The target was a bacterial DUF1488 domain-containing protein.

Target sequence: MSNVLIEGRFVVCAACRYGDLIVCGARHYDMVMHSQLRQIREDKLFDFEAVGRAEQGFIDQFGVFMSREEAFKVAKAAGQLNVRRLKTPHPDSTELFSEDLY

Starting minibinder sequence: MDYSKLSPRQRELVDEFEEGKRELAEKKREAEERGDDSFDRAKERFLDKTIKKYGKKLKDEKDLELLDEFIEFIYRHFGR

Computed backbone of the complex, before any changes:
Amino acid sequence: MSNVLIEGRFVVCAACRYGDLIVCGARHYDMVMHSQLRQIREDKLFDFEAVGRAEQGFIDQFGVFMSREEAFKVAKAAGQLNVRRLKTPHPDSTELFSEDLY
Amino acid sequence: MDYSKLSPRQRELVDEFEEGKRELAEKKREAEERGDDSFDRAKERFLDKTIKKYGKKLKDEKDLELLDEFIEFIYRHFGR
């Protein structure tokens, strides 16, 4: 996976991955994500122990999950870093946060 | 949630959550005084750390409920 080409990809939205389950939202921990998790718990066996292994990241336009680090590289290469919100950029930052996009 | 009905372990979780609320409130105030937009990133980083730290400590569905209520509170009171 570290050799996946980032050209032509772009970040679509924030996502959290719980094992095989991905939930998406506009921003991490927003009410869209919250409502999805509640529904999933209500509809099927949700392993609450997986919460400790939760991964915060993003999906690209192909629906492929990316870590915050991979998403940073993708967003940077795609010109998606929101310069109007990055008033004090972190030159050593290697992780994307949803506030970096919008 | 009735604090008096929680186990000692669950009370400790809630106490730490209340301290986290105070820390975020101070960070928000500081960002507003500086006139910068640093708070939203600080909030996300805080929640990432909170889930990692306490997600490993969940013993039952009640613990998950407490964590979930805390995350929802942070979103409703410190975000959009």

All structures and outcomes here were computed predictions, and none was confirmed by experiment.

The first candidate changed the binder's Asp37 to Gln, Glu61 to Ser and Leu64 to Lys. Asp37 had rested on target Lys87, Glu61 had grazed target Phe48, and Leu64 had lain against target Arg41 and Phe48. What these edits did to predicted binding was reduce it sharply. No reliable pose emerged, perhaps because a charged lysine suited the greasy surface of target Phe48 poorly.

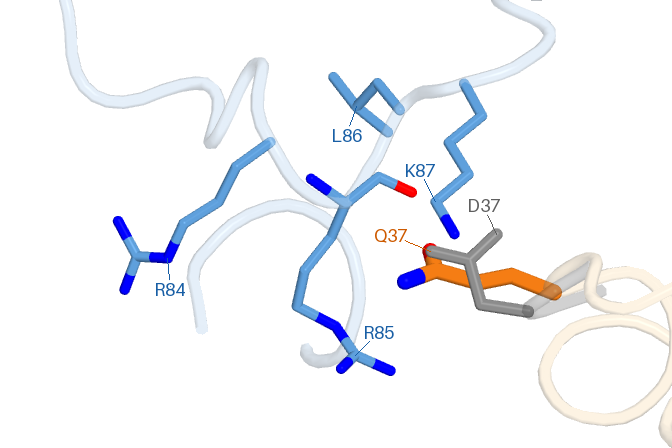
Asp37 to Gln is overlaid on the earlier pose, with the old side chain gray, the new one orange, and target Arg84, Arg85, Leu86 and Lys87 blue. The close-ups each come from a single predicted structure, whose polar contacts are dashed; only those that persist from model to model count as bonds in the text.

Next came Asp68 to Ile, in binder helix 3, where the aspartate had formed a salt bridge with target Arg41. The predicted verdict was a greatly improved binder, which became the current lead. Isoleucine leaned against the same arginine, while binder Glu61 took up a salt bridge to it. Arginine has a hydrocarbon stem as well as a charged tip, so a nonpolar neighbor plausibly suited it.

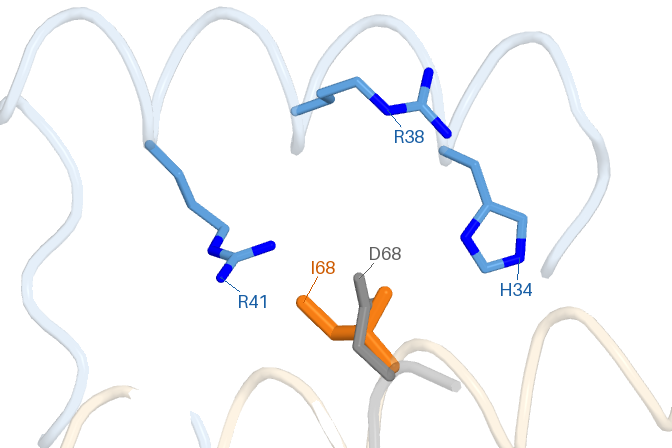
Asp68 to Ile is shown with target His34, Arg38 and Arg41.

Another candidate combined Arg45 to Val, Gly55 to Lys and Arg80 to Ile. Arg45 had paired with target Glu95 and touched Phe97, Gly55 had skimmed target Val51 and Gly52, and Arg80 had lacked a steady partner. There was reason to expect much weaker binding. The binder could not be placed confidently; a lost charge pair or crowding at position 55 may have contributed.

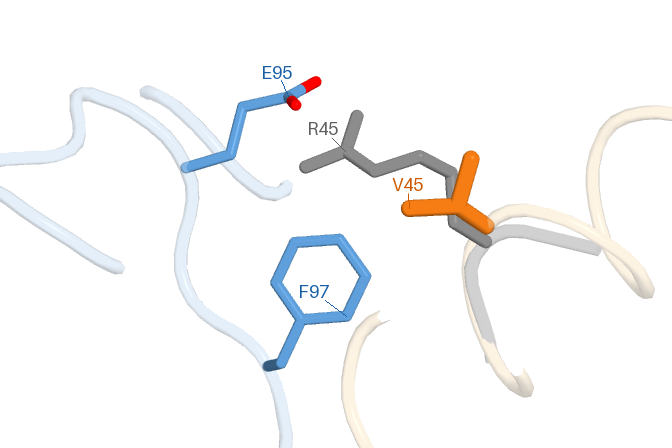
Arg45 to Val is overlaid on the earlier pose beside target Glu95 and Phe97.

Leu58 to Ile was paired with Ile71 to Phe. Leu58, in a loop, had touched target Phe48 and Val51, and Ile71 had touched target Tyr29 and His34. This candidate was predicted to bind more tightly and became the current lead. Ile58 kept only Val51, whereas Phe71 kept both partners. A ring may have suited those aromatic neighbors, though neither edit was tested alone.

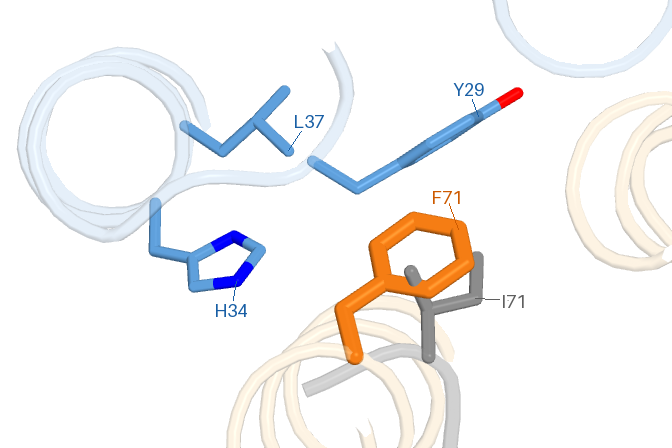
Ile71 to Phe is shown with target Tyr29, His34 and Leu37.

Glu61 to Pro replaced a helix 3 residue lying against target Arg41. It did essentially nothing to predicted binding and was not kept. Proline touched target Arg41 and Phe48, suggesting that the acid was dispensable here.

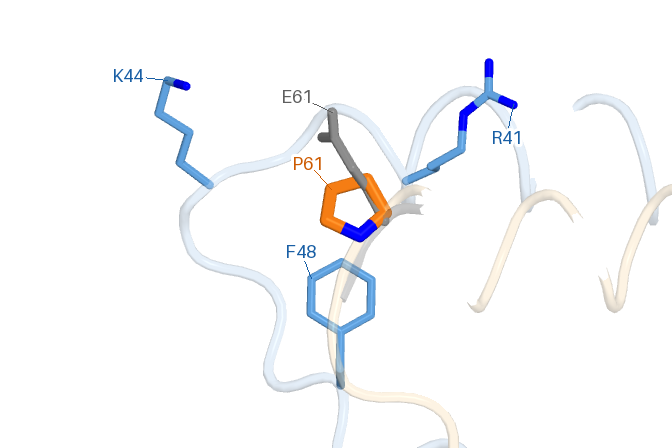
Glu61 to Pro is shown with target Arg41, Lys44 and Phe48.

Asp36 to Thr, Asp48 to Trp and Ile51 to Phe came together. Asp36 had touched target Thr88, and Ile51 target Tyr18, Val51 and Ala54. Asp48, in helix 2, had hydrogen-bonded to the target's Tyr29, touched its Gln56 and paired with its Arg68. The computed verdict was a severely impaired binder. No dependable pose remained, possibly because tryptophan added bulk and could not replace aspartate's polar bonds.

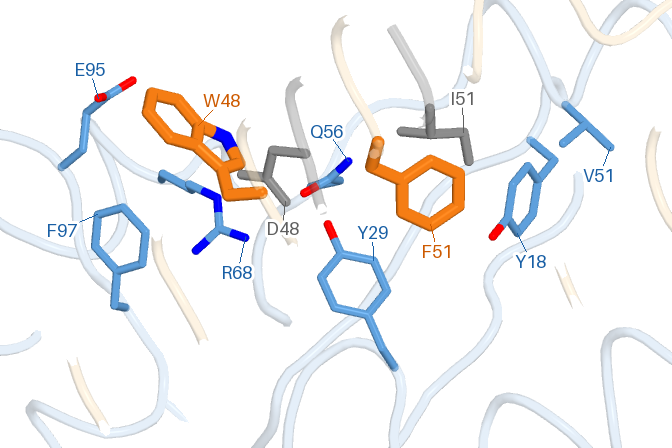
Asp48 to Trp and Ile51 to Phe are shown with target Tyr18, Tyr29, Val51, Gln56 and Arg68.

The next candidate carried Gly55 to Asn, Ile58 to Val and Glu65 to Arg. Gly55 had brushed target Val51 and Gly52, Ile58 had touched that valine, and Glu65 had bridged target Arg38 and Arg41. Binding was expected to be far weaker. The pose was uncertain, but placing an arginine opposite two others could have turned attraction into repulsion.

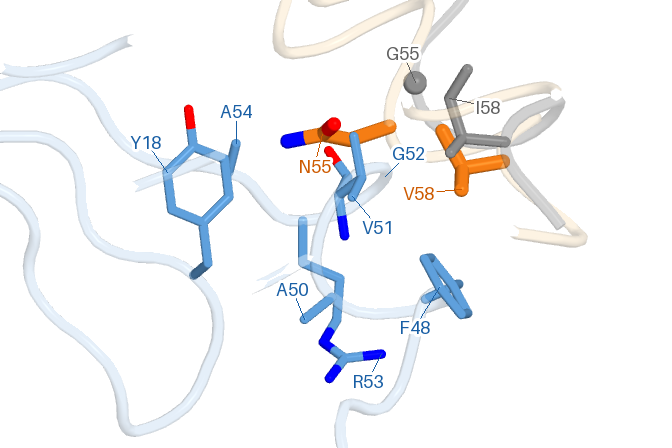
Gly55 to Asn and Ile58 to Val are overlaid on the earlier pose near target Phe48, Val51 and Gly52.

Asp40 to Ala accompanied Leu67 to Phe. Asp40 had sat against the like-charged target Glu99, and Leu67 had scarcely reached target Val51. The modelled candidate bound more loosely. Ala40 still touched Glu99, Phe67 found no steady partner, and binder Asp36 left target Thr88. Removing a repulsion would ordinarily help, so the contacts did not readily explain the result.

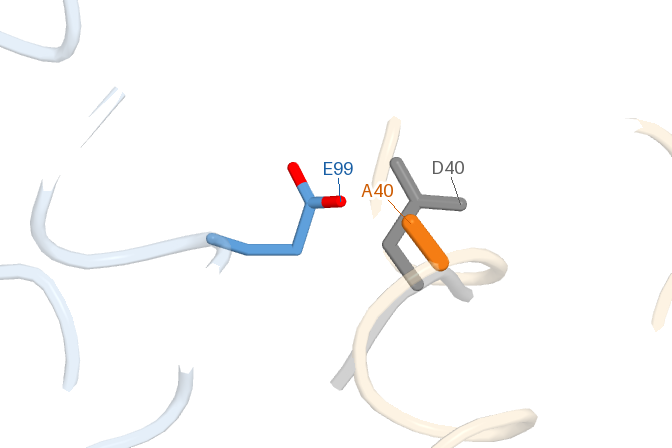
Asp40 to Ala is shown with target Glu99.

Lys43 to Arg changed a residue with no lasting target contact, alongside Ile58 to Leu, which restored the original residue beside target Val51. Together they cut predicted binding steeply. Arg43 paired with target Glu99 and Leu58 kept Val51, but binder Glu44 lost a hydrogen bond to target Ser98's backbone, and binder Arg41 approached the like-charged target Arg85. The new salt bridge may have unsettled its neighbors.

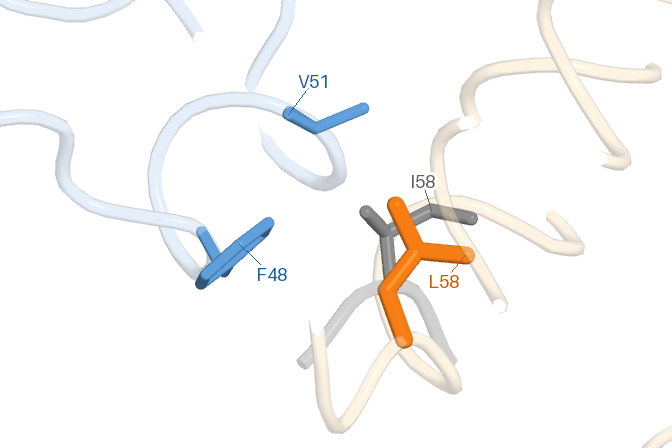
Ile58 to Leu is shown with target Phe48 and Val51.

Ser38 to Gly, Asp40 to Met and Leu64 to Phe followed. Ser38 had had no regular partner, Asp40 had faced target Glu99, and Leu64 had touched target Arg41 and Phe48. The prediction was an improved binder, and all three edits entered the current lead. Gly38 remained unengaged, Met40 touched Glu99 without repulsion, and Phe64 added target Leu37, Ile40 and Val51 to leucine's partners. Fuller coverage of this hydrophobic patch and relief of the charge conflict could both have helped.

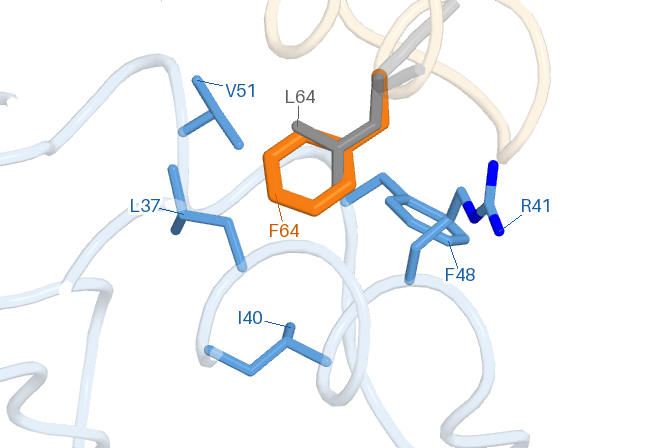
Leu64 to Phe is shown with target Leu37, Ile40, Arg41, Phe48 and Val51.

A further candidate combined Arg45 to Ile, Asp60 to Gly and Phe71 to Arg. Arg45 had rested on target Phe97, Asp60 had grazed target Phe48, and Phe71 had nestled among target Tyr29, His34 and Leu37. There was reason to expect far weaker binding. The pose shifted: Ile45 lost contact, Gly60 stayed marginal, and Arg71 lay against target Asp30 and the like-charged Arg27. Losing the ring probably removed an anchor.

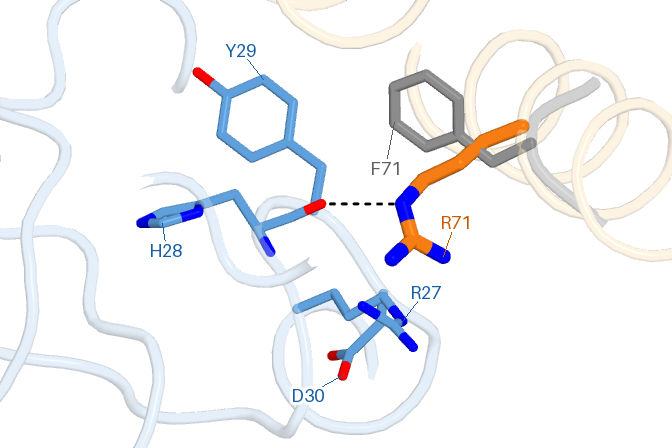
Phe71 to Arg is shown with target Arg27, His28, Tyr29 and Asp30, with the old binder overlaid on the new pose.

Arg45 to Lys, Asp48 to Glu and Tyr75 to Arg came next. On the target, the old residues had respectively engaged Phe97; Tyr29, Gln56 and Arg68; and Asp30 and Met31. This candidate was predicted to bind much more loosely. Arg75 kept tyrosine's partners, but Lys45 hardly reached Phe97, and Glu48 lost the hydrogen bonds to Tyr29 while retaining the salt bridge. Preserving charge at positions 45 and 48 apparently did not preserve geometry.

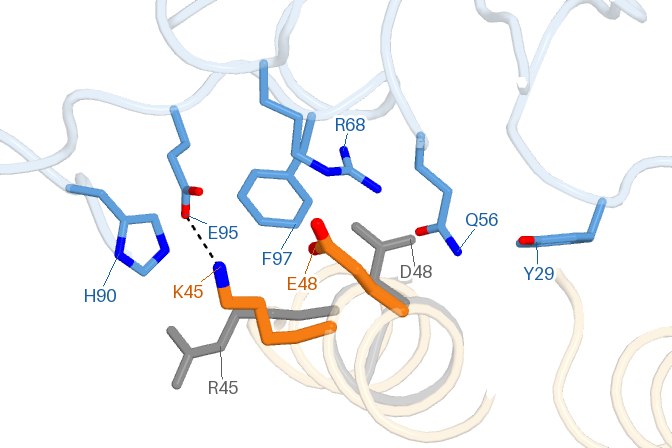
Asp48 to Glu and Arg45 to Lys are shown with target Tyr29, Gln56, Arg68 and Phe97.

Arg45 to Tyr and Asp48 to Asn again altered the partners of target Phe97, Tyr29 and Arg68, while Arg80 to Lys replaced a residue touching target Arg27 and paired with Glu99. The effect on computed binding was a large reduction. Tyr45 kept Phe97, Lys80 disengaged, and Asn48 retained only target Gln56, through a hydrogen bond. Losing the charge at position 48 was one likely cause.

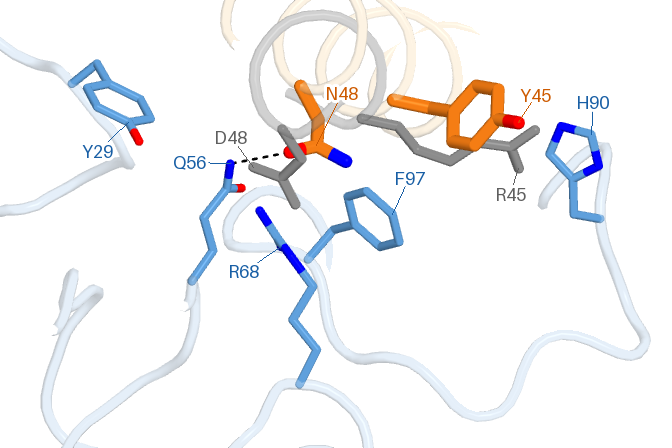
Asp48 to Asn and Arg45 to Tyr are shown with target Tyr29, Gln56, Arg68 and Phe97.

Arg45 to Pro and Asp48 to Glu changed those same helix 2 contacts, joined by Asp60 to Leu at the edge of target Phe48. The predicted verdict was a heavily impaired binder. No convincing pose formed; proline may have distorted the helix, compounding the longer acid's poor fit.

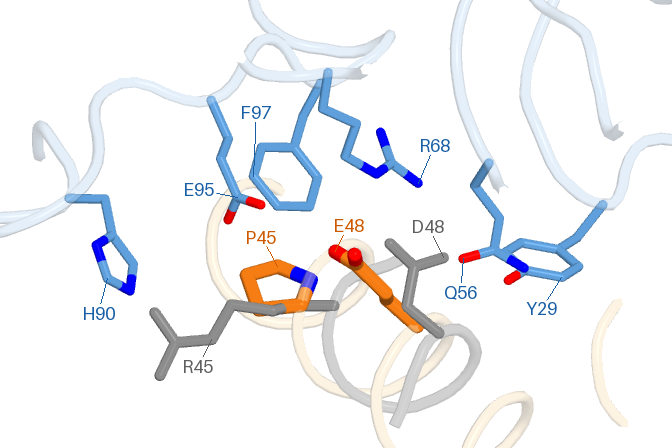
Asp48 to Glu and Arg45 to Pro are overlaid on the earlier pose near target Tyr29, Arg68 and Phe97.

Asp48 to Asn was then paired with Gly55 to Ala. Asp48 had held target Tyr29, Gln56 and Arg68, and Gly55 had shared a backbone hydrogen bond with target Gly52. Binding was expected to weaken greatly. Asn48 again kept only Gln56, and Ala55 touched Gly52 without that bond. With binder Arg45 unchanged, this strengthened the case for Asp48, although alanine could have shared the blame.

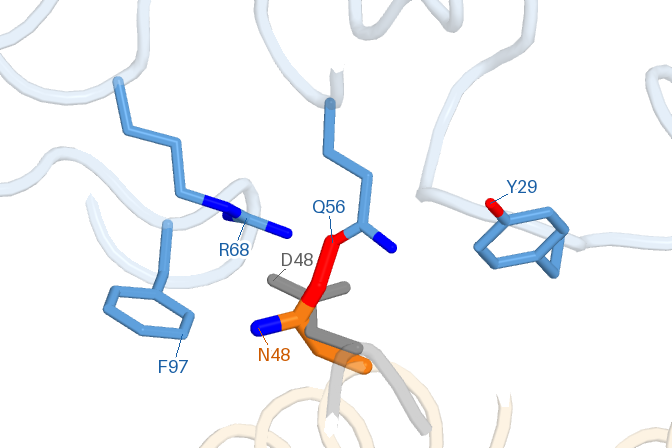
Asp48 to Asn is shown with target Tyr29, Gln56, Arg68 and Phe97.

Another candidate changed binder Arg41 to His, Phe64 to Tyr and Tyr75 to Lys. Arg41 had touched target His90, Phe97 and Glu99, hydrogen-bonded to Ser93 and Glu95, and paired with Asp100. Phe64 had covered the hydrophobic patch, and Tyr75 had touched target Asp30 and Met31. The modelled candidate bound far more loosely. His41 kept His90 and Phe97, but its only polar link was a hydrogen bond to Asp100. Tyr64 traded target Leu37 and Ile40 for His34, and Lys75 moved to target His28 and Tyr29. Any of these changes could have mattered.

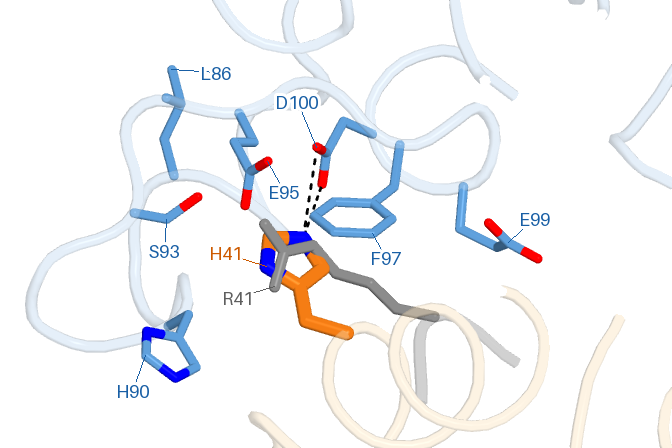
Arg41 to His is shown with target His90, Ser93, Glu95, Phe97 and Asp100.

The best design overall was the tenth candidate, predicted to bind far better than the start. It carried Ser38 to Gly, Asp40 to Met, Leu58 to Ile, Leu64 to Phe, Asp68 to Ile and Ile71 to Phe.

Final sequence: MDYSKLSPRQRELVDEFEEGKRELAEKKREAEERGDDGFMRAKERFLDKTIKKYGKKIKDEKDFELLIEFFEFIYRHFGR

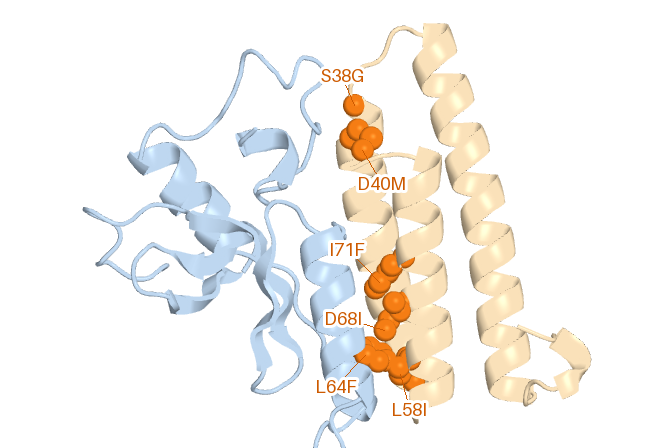
The final complex is shown with the target pale blue, the binder pale orange and the changed side chains as orange spheres.

The predictions favored a binder with nonpolar side chains along helix 3: phenylalanine at 64 against target Leu37, Ile40, Phe48 and Val51, isoleucine at 68 against target Leu37, Arg38 and Arg41, and phenylalanine at 71 against target Tyr29 and His34. Only Ile68's benefit was isolated. Beside them, the binder's acidic Glu65 and Glu72 met the target's arginines, and its Ile58 covered target Val51.

Along helix 2, the predictions favored precise polar chemistry: binder Arg41 reaching target Asp100, binder Glu44 linking target His28, Arg68 and Ser98, and the short binder Asp48 joining target Tyr29 and Arg68. The best design also held Arg45 against target Phe97, neutral Met40 beside target Glu99, and a compact Gly55. Although the evidence came from combined edits, the predictions argued against lengthening or neutralizing Asp48, replacing binder Arg41 or Arg45, enlarging Gly55, or placing positive charge at binder positions 64, 65, 71 or 75.